Editing an antibody against human PPT2

The surface this antibody covers on human PPT2, a lysosomal thioesterase, is a patch of helices and loops where aromatic and aliphatic side chains lie among charged ones. The binder is an Fv, a pair of heavy-chain and light-chain variable domains. Nobody has measured binding here, and every structure and outcome is a computed prediction.

Target sequence: SYKPVIVVHGLFDSSYSFRHLLEYINETHPGTVVTVLDLFDGRESLRPLWEQVQGFREAVVPIMAKAPQGVHLICYSQGGLVCRALLSVMDDHNVDSFISLSSPQMGQYGDTDYLKWLFPTSMRSNLYRICYSPWGQEFSICNYWHDPHHDDLYLNASSFLALINGERDHPNATVWRKNFLRVGHLVLIGGPDDGVITPWQSSFFGFYDANETVLEMEEQLVYLRDSFGLKTLLARGAIVRCPMAGISHTAWHSNRTLYETCIEPWLS

Starting design: VH: QVQLVQSGAEVKKPGSSVKVSCKASGGTFTDYAISWVRQAPGQGLEYLGYIIPIFGTAKYNEKFKGRVTITADKSTSTAYMELSSLRSEDTAVYYCARGPGFSDFWEGYFDYWGQGTMVTVSS VL: DVVMTQSPLSLPVTLGQPASISCRSSQSLVYRDGNTYLYWFQQRPGQSPRRLIYKVSNRDSGVPDRFSGSGSGTDFTLKISRVEAEDVGVYYCMQGTHWPYTFGQGTKLEIK

Here is the predicted structure of the unmutated complex.
């Protein structure tokens, strides 16, 4: 029998968005118990990410308890950050595959579809003024906003991303790294035609330097210092990179080829 | 030269709702947060919540237990505060005020206030 | 919620004399970015509040230089070096560091 699968959705999203993914899993892994967590839907996805992490933690505990052989996580977009924090704060998680589906793992520096819809002019060069204030940090978008031209503000003001990346000192950082390293596989999925995650390489732990040149995962300070375990996982052969072109941000969970290539092999 | 102009005074029965408007002019409406504060007769100031129009969502003081709804309409540069299930202790002057924003706006915390809207709740 | 405690609550002052208003918070108002989000407002009779001081000690443009703010951590002071007739009103401190944001009870300044 197959390990249970837990699905965590993204910003302004809900469990319904994953109906095609559920169909694919049922076809290839019949009998798999799949739970799409129905928490922080729609506007509730703007709540602070630590609040979301606590709520999702409470939901996953009974599922993991019923499956001592382990579970898999499929975490989409903003949900991938929630899941990474979950794996850091839970000393008793039993996650085998953590599948990160086009998630802004190193942050976001781009106009989202929601911002473009609300404000037709680009706001990315100015959003730091709101996001790195106490008011802004009460909203999830600002918890992972990463302006490469104001890195000092990011490092000081980020209440979430700078902490889970080990970019700012935290008394729990060593414990968080230990917990995250319990994962069996880290499966990174994303691609250049996503259109929302900016840079798209954030899904693979790449990000901009001060000149907006993308540095890949192995060039990032958090990797080189092994701040939360990426270097260790790579050395174990536990990191899987599955880039795929031609997929827009809203299509990752409804593309059969993507599922068969990047997700299906990891649902043992 | 930001101005915040609020809707007129209202008299309401207990259990009903009130919706107060706050129209902004001068400057860019979406550049800053809009806060709502109230003042009961002869009393101090109490914070209700704020909206950040760029995100289209608001944060509320839990004291009001889901009775307050704050929205914004960027096409008319107007913020709204709706308070439902009114009680006599909700009788107060309700103010909107400018919050933090994009420019050098860390200094923009409550630098402009509306004229206030008296809401009277009586049976 | 962070409690903001002002003293005195009533402050009769002779014209031309100094006035001092204390504001104490139940928690530090220093935010992780190093800023202290402490504000002072004046509410003249029949008017909306007007900001005087932002982030402890920064005077708004148009606010007379006889007004000054000082303090750190949990203890803050608004001073008026020479009280004038137009200074009559209620003065509030407010913190913007911890949600929900909270005000002091107010200090009513009156001319003797």
């Amino acid at each position: 029998s197959y390990k249970p699968v837990i699905v965590v959705h993204g910003l302004f999203d809900s469990s319904y968005s994953f109906r095609h993914l559920l169909e694919y899993i049922n076809e290839t892994h019949p009998g798999t118990v799949v739970t799409v967590l129905d928490l922080f839907d729609g506007r509730e996805s703007l709540r602070p990410l630590w609040e979301q992490v606590q709520g999702f933690r409470e939901a996953v505990v009974p599922i993991m308890a019923k499956a001592p052989q382990g579970v898999h996580l499929i975490c989409y977009s903003q949900g991938g950050l929630v899941c990474r924090a979950l794996l850091s704060v839970m000393d008793d998680h039993n996650v085998d595959s953590f599948i990160s589906l086009s998630s802004p793992q190193m942050g976001q520096y781009g106009d989202t579809d929601y911002l473009k819809w609300l404000f037709p002019t680009s706001m990315r060069s100015n959003l730091y003024r709101i996001c790195y204030s106490p008011w802004g940090q009460e909203f999830s978008i600002c918890n992972y906003w990463h302006d490469p031209h104001h890195d000092d503000l990011y490092l000081n003001a980020s209440s979430f991303l700078a902490l889970i990346n080990g970019e700012r000192d935290h008394p729990n950082a060593t414990v968080w790294r230990k917990n995250f390293l319990r994962v069996g596989h880290l499966v990174l999925i994303g691609g250049p035609d996503d259109g929302v995650i900016t840079p798209w390489q954030s899904s693979f732990f790449g990000f901009y330097d001060a000149n907006e040149t993308v540095l890949e995962m192995e060039e990032q300070l958090v990797y080189l210092r092994d701040s939360f375990g990426l270097k260790t996982l790579l050395a174990r052969g536990a990191i899987v990179r599955c880039p795929m072109a031609g997929i827009s941000h809203t299509a990752w969970h409804s593309n059969r080829t993507l599922y068969e290539t990047c997700i299906e092999p990891w649902l043992s | 030269q930001v101005q915040l102009v609020q809707s007129g005074a209202e008299v309401k029965k207990p259990g009903s709702s009130v919706k107060v408007s706050c129209k902004a002019s001068g400057g860019t409406f979406t550049d800053y947060a809009i806060s709502w504060v109230r003042q009961a007769p002869g009393q101090g100031l109490e914070y209700l919540g704020y909206i950040i129009p760029i995100f289209g969502t608001a944060k509320y003081n839990e004291k009001f237990k889901g009775r307050v709804t704050i929205t914004a309409d960027k096409s008319t540069s107007t913020a709204y505060m709706e308070l439902s299930s009114l009680r006599s202790e909700d009788t107060a002057v309700y103010y909107c005020a400018r919050g933090p924003g994009f420019s050098d706006f860390w200094e923009g915390y409550f630098d402009y206030w509306g004229q206030g809207t008296m809401v009277t709740v009586s049976s | 919620d962070v409690v903001m405690t002002q003293s005195p609550l009533s402050l009769p002052v002779t014209l031309g004399q100094p006035a001092s208003i204390s504001c104490r918070s139940s928690q530090s108002l220093v935010y992780r970015d190093g800023n202290t989000y402490l504000y002072w407002f004046q509410q003249r009779p029949g008017q909306s509040p007007r900001r005087l001081i932002y982030k402890v000690s920064n005077r708004d443009s148009g606010v007379p230089d006889r007004f000054s703010g000082s303090g750190s951590g949990t203890d803050f002071t608004l001073k008026i070096s020479r009280v004038e007739a137009e200074d009559v009103g209620v003065y509030y401190c407010m913190q913007g560091t911890h949600w929900p944001y909270t005000f002091g009870q107010g200090t009513k300044l009156e001319i003797k």

Numbering runs sequentially along each chain, not by an antibody scheme. At the start, heavy-chain Tyr50, Ile52 and Pro100 gather around target Trp135, and heavy-chain Lys59 forms a salt bridge with target Glu138. Light-chain Tyr31 and Tyr37 rest against target Pro134. Each candidate is built from and compared with the reference, the best design so far.

The first candidate changes heavy-chain threonine 57 to isoleucine in CDR-H2, and is predicted to be very helpful. The threonine has no lasting contact, whereas isoleucine lies against target Leu46, a plausible gain from pairing nonpolar side chains. Nearby, heavy-chain Phe55 trades target Phe139 for Trp117 and gains a backbone hydrogen bond to target Arg43. This becomes the reference.

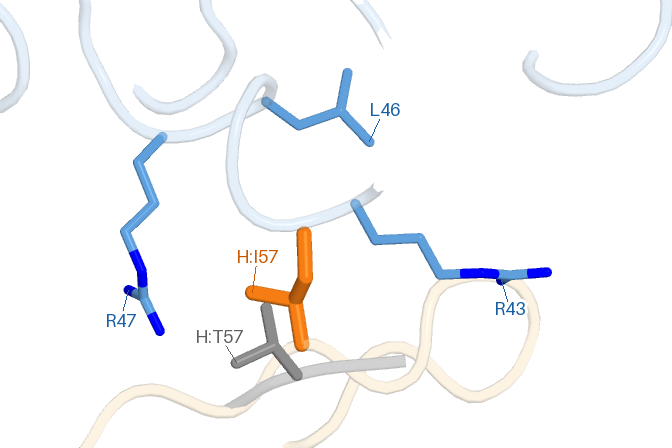
Heavy-chain threonine 57 to isoleucine, with the old side chain in gray, the new in orange, and target Arg43, Leu46 and Arg47 in blue. Throughout, dashed lines are the polar contacts of just the one model drawn; the text goes by what most predictions agree on, which may be fewer bonds.

Changing heavy-chain phenylalanine 102 to serine in CDR-H3 is predicted to be very harmful. The ring nestles among target Phe119, Trp135 and Phe139, while serine meets target Ser133 instead, and the antibody shifts position. A small polar group probably cannot fill that aromatic cluster.

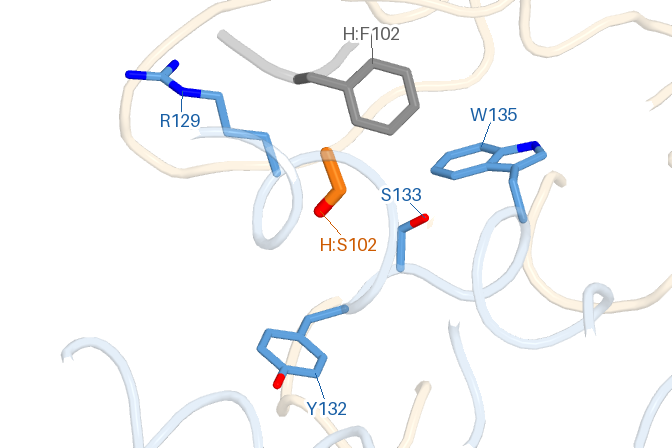
Heavy-chain phenylalanine 102 to serine, with target Arg129, Tyr132, Ser133 and Trp135.

Next door, heavy-chain serine 103 to leucine is also predicted to be very harmful. Serine only grazes target Thr121, and leucine settles against both Pro120 and Thr121. However, heavy-chain Ala33 and Tyr50 lose target Trp135, and light-chain Asp33 loses target Tyr132. The added bulk seems to buy local contact at the expense of the wider fit.

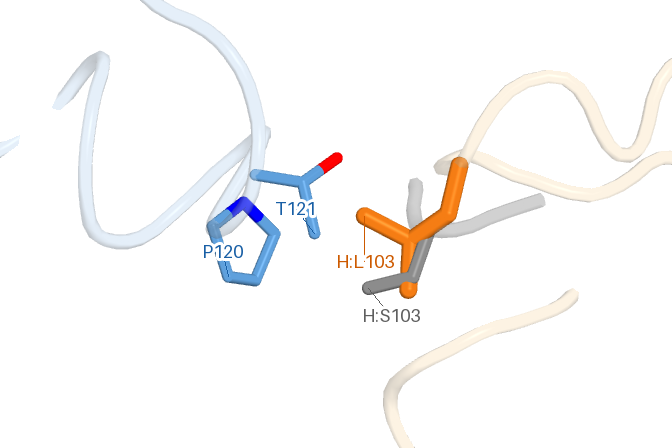
Heavy-chain serine 103 to leucine, with target Pro120 and Thr121.

In CDR-H1, heavy-chain threonine 30 to serine is predicted to be slightly helpful. Neither residue keeps a contact with the target, so the contacts do not explain the gain. The edit joins heavy-chain Ile57 in the reference.

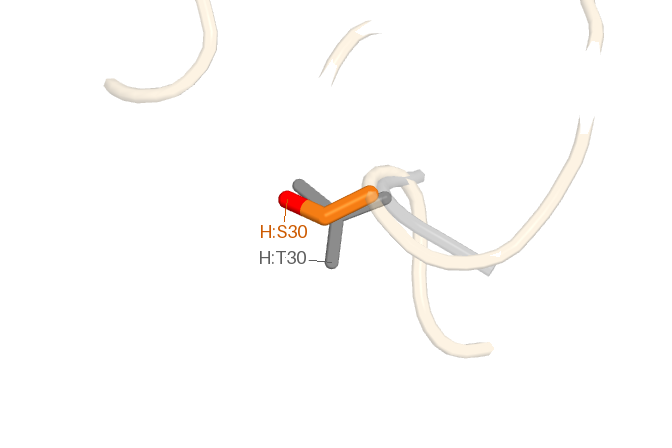
Heavy-chain threonine 30 to serine, with no target residue near enough to draw.

The next candidate takes heavy-chain proline 100 to leucine in CDR-H3, an edit predicted to be strongly harmful. Both residues touch target Trp135, but with leucine, heavy-chain Ala33 and Tyr50 no longer do. Proline's compact, rigid ring may shape the loop so that these neighbours can reach the tryptophan.

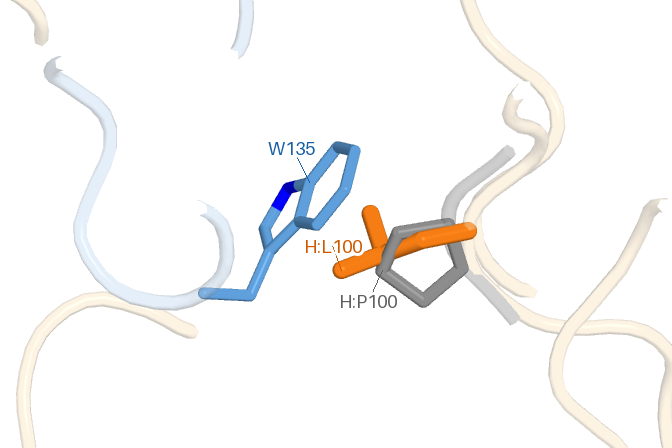
Heavy-chain proline 100 to leucine, with target Trp135.

Two CDR-H2 edits, heavy-chain isoleucine 57 to threonine and lysine 59 to arginine, are together predicted to be very harmful. Threonine hydrogen bonds to target Arg47 but gives up the contact with Leu46, while arginine preserves the salt bridge to target Glu138. The reversion is the likelier cause, since the opposite edit alone gives a large predicted gain.

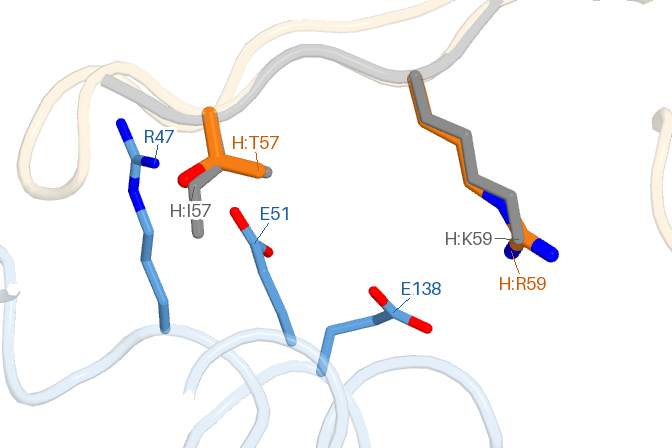
Heavy-chain isoleucine 57 to threonine and lysine 59 to arginine, with target Arg47, Glu51 and Glu138.

Combining heavy-chain lysine 59 to arginine, heavy-chain phenylalanine 105 to tyrosine in CDR-H3 and light-chain tryptophan 99 to arginine in CDR-L3 is predicted to be harmless, with no real gain. Heavy-chain Arg59 bridges to target Glu51 as well as Glu138, but sits near the like charge of target Arg47. Light-chain Arg99 pairs with target Glu138, where tryptophan has no stable partner, and heavy-chain Tyr105 loses phenylalanine's contact with target Arg129. These effects may cancel, and the reference stays.

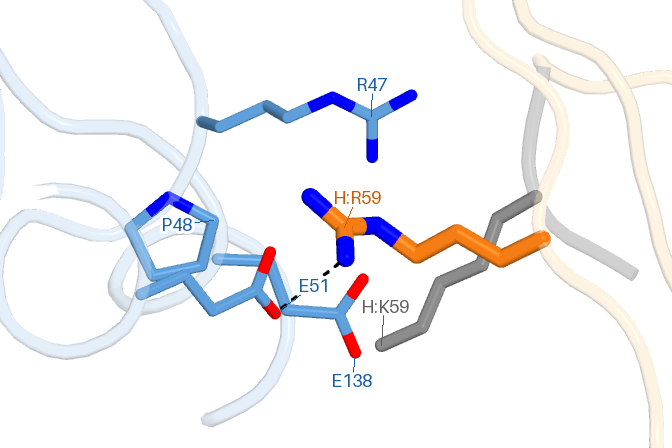
Heavy-chain lysine 59 to arginine, with target Arg47, Pro48, Glu51 and Glu138.

Another candidate joins heavy-chain phenylalanine 55 to glutamine in CDR-H2, heavy-chain proline 100 to leucine and light-chain threonine 97 to methionine in CDR-L3. It is predicted to be very harmful. In the reference, the phenylalanine covers target Leu46 and Leu118, the proline meets target Trp135, and the threonine brushes target Pro134. The edited antibody cannot be placed reliably, so its contacts are unknown. The leucine edit is already unfavorable alone, which leaves the other two hard to judge.

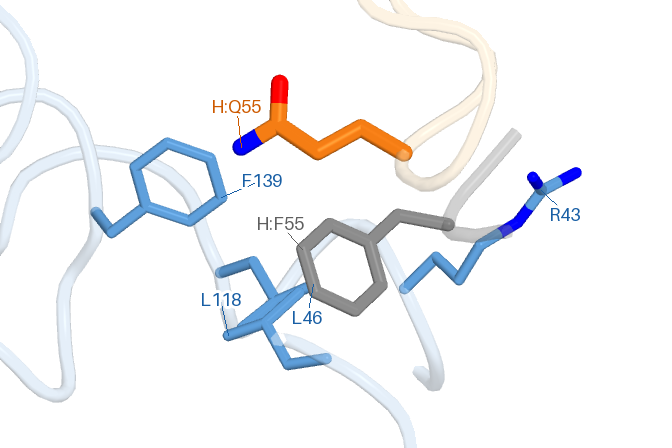
Heavy-chain phenylalanine 55 to glutamine, with target Arg43, Leu46, Leu118 and Phe139.

Heavy-chain tyrosine 50 to tryptophan in CDR-H2, heavy-chain isoleucine 57 to tyrosine and light-chain tryptophan 99 to arginine are predicted to be neutral as a set. Heavy-chain Trp50 extends from target Trp135 to Glu138 and Phe139. Heavy-chain Tyr57 keeps target Leu46, adds Arg47 and Phe139, and hydrogen bonds to the backbone of Glu138, whose charge light-chain Arg99 again pairs with. Heavy-chain Phe102 loses target Trp135, however, which may offset the additions. Nothing is carried forward.

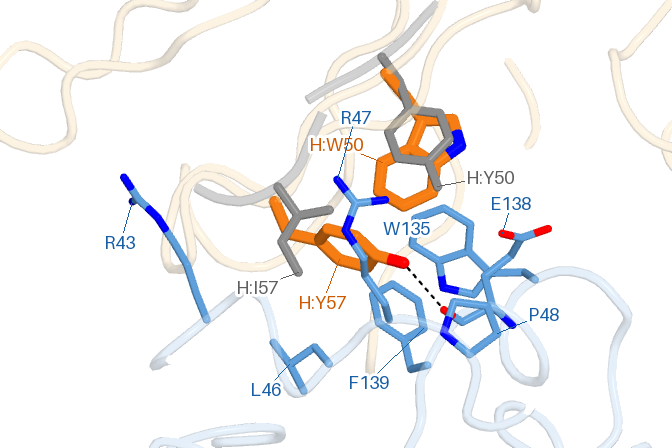
Heavy-chain isoleucine 57 to tyrosine and tyrosine 50 to tryptophan, with target Leu46, Arg47, Trp135, Glu138 and Phe139.

With heavy-chain isoleucine 54 to methionine in CDR-H2, heavy-chain isoleucine 57 to tyrosine and light-chain tryptophan 99 to arginine, the combined change is predicted to be helpful. Heavy-chain Met54 skims target Trp117, replacing a backbone hydrogen bond to target Arg43. Heavy-chain Tyr57 lies on target Arg47 rather than Leu46, and light-chain Arg99 adds its salt bridge to target Glu138. Elsewhere, heavy-chain Phe102 gains target Leu118, and heavy-chain Lys74 is no longer near the positive target Arg43. Better charge pairing with the aromatic core intact could explain the gain, though no single edit can claim it. All three enter the reference.

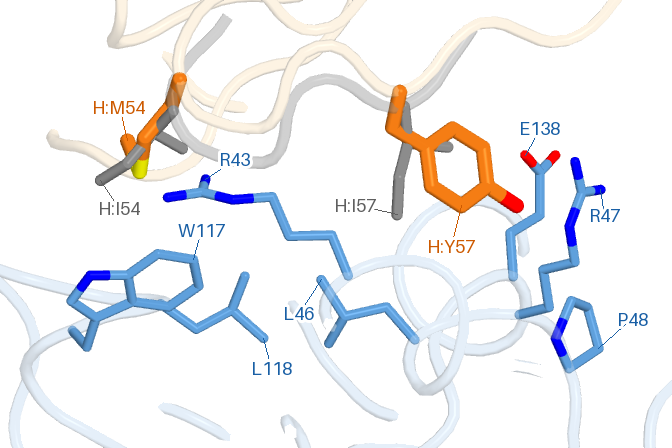
Heavy-chain isoleucine 57 to tyrosine and isoleucine 54 to methionine, with target Arg43, Leu46, Arg47, Trp117 and Leu118.

The combination of heavy-chain tyrosine 50 to tryptophan, heavy-chain phenylalanine 105 to tyrosine and light-chain glycine 96 to alanine in CDR-L3 is predicted to be harmless but no better, and is not kept. The tryptophan holds on to target Trp135 and swaps tyrosine's hydrogen bond to target Glu138 for contact with Phe139, apparently an even trade. Heavy-chain position 105 still has no settled contact, and light-chain position 96 still just brushes target Pro134.

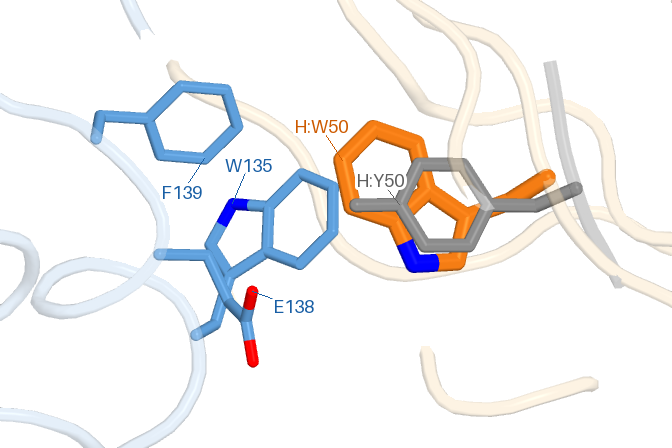
Heavy-chain tyrosine 50 to tryptophan, with target Trp135, Glu138 and Phe139.

Pairing heavy-chain tyrosine 57 to phenylalanine with heavy-chain phenylalanine 105 to tyrosine is predicted to be harmful. Heavy-chain Phe57 stays on target Arg47 and adds Phe139, while position 105 remains unengaged. Tyrosine's hydroxyl at 57 may suit this charged edge better than a bare ring, but the contacts show no lost hydrogen bond, and the edits are not separated.

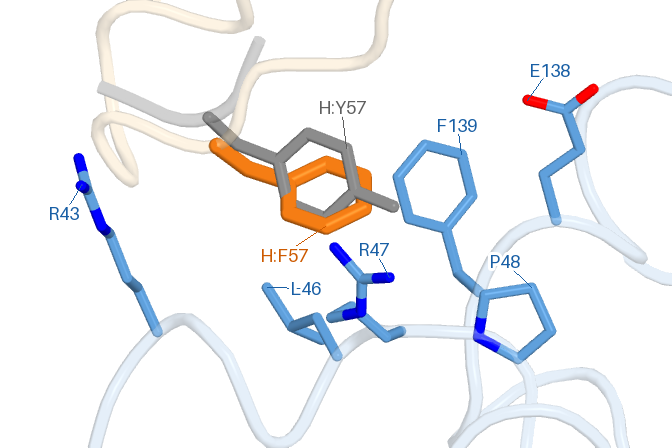
Heavy-chain tyrosine 57 to phenylalanine, with target Leu46, Arg47, Glu138 and Phe139.

A candidate with heavy-chain tyrosine 57 to isoleucine, glycine 101 to serine in CDR-H3 and phenylalanine 105 to tyrosine is predicted to be slightly harmful. Isoleucine returns from target Arg47 to Leu46. Serine lacks glycine's backbone hydrogen bond to target Trp135 and only grazes that residue and Ile130. Heavy-chain Tyr105 now lies against target Ser122, Asn126, Leu127 and Arg129 and hydrogen bonds to the backbone of Met123. Heavy-chain Ala33 loses target Trp135, so a looser hold on the tryptophan may outweigh the new contacts.

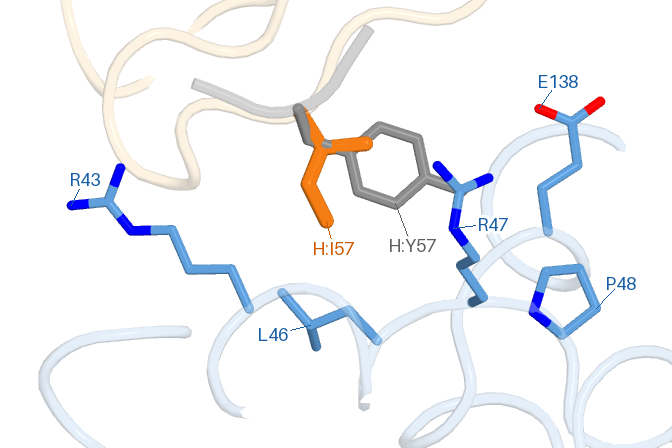
Heavy-chain tyrosine 57 to isoleucine, with target Arg43, Leu46, Arg47, Pro48 and Glu138.

Making heavy-chain serine 103 to threonine alongside light-chain glycine 96 to alanine is predicted to be neutral. The threonine skims target Leu118 instead of Thr121, and the alanine, like glycine, hardly reaches target Pro134. Heavy-chain Met54 gains target Leu118 as heavy-chain Phe102 loses it. Heavy-chain Phe55 also loses target Trp117, and heavy-chain Gly101 its hydrogen bond. The contacts do not show why these losses cost so little. The reference stays.

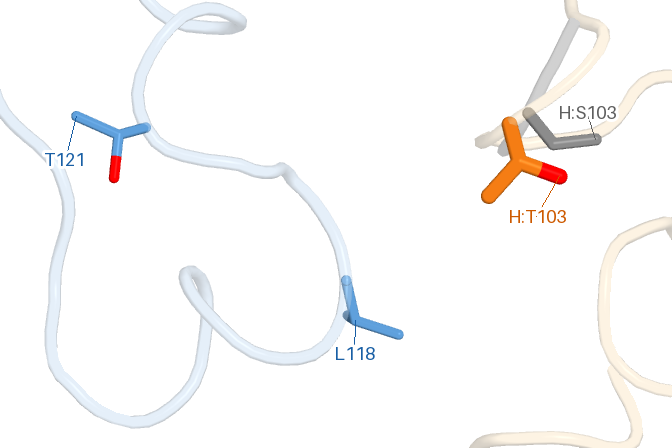
Heavy-chain serine 103 to threonine, with target Leu118 and Thr121.

The best design overall carries heavy-chain threonine 30 to serine, isoleucine 54 to methionine and threonine 57 to tyrosine, plus light-chain tryptophan 99 to arginine. It is predicted to be far better than the start, and its interface is modelled with confidence.

Final design: VH: QVQLVQSGAEVKKPGSSVKVSCKASGGTFSDYAISWVRQAPGQGLEYLGYIIPMFGYAKYNEKFKGRVTITADKSTSTAYMELSSLRSEDTAVYYCARGPGFSDFWEGYFDYWGQGTMVTVSS VL: DVVMTQSPLSLPVTLGQPASISCRSSQSLVYRDGNTYLYWFQQRPGQSPRRLIYKVSNRDSGVPDRFSGSGSGTDFTLKISRVEAEDVGVYYCMQGTHRPYTFGQGTKLEIK

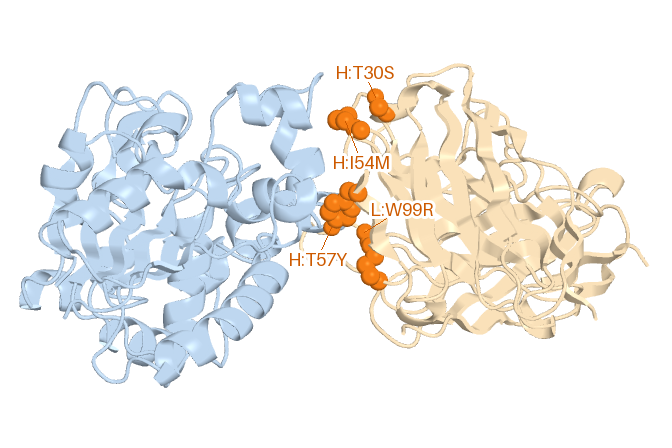
The whole final complex, with the target in pale blue, the binder in pale orange and side chains that differ from the start as orange spheres.

The predictions favor a binder that closely surrounds target Trp135 and its aromatic neighbours. On the heavy chain, that means an aromatic Phe102, a compact Pro100, probably glycine at 101, and tyrosine or tryptophan at 50, supported by Ala33 and Ile52. Heavy-chain Phe55 covers the nonpolar patch at target Leu46 and Leu118. Heavy-chain position 57 does best with isoleucine against target Leu46 or, in the best combination, tyrosine against target Arg47. That combination also offers target Glu138 a positive partner in light-chain Arg99.

The predictions disfavor threonine at heavy-chain 57, serine at 102, and leucine at 100 or 103. Above all, they argue against adding contacts at the edges when the price is a looser fit around target Trp135.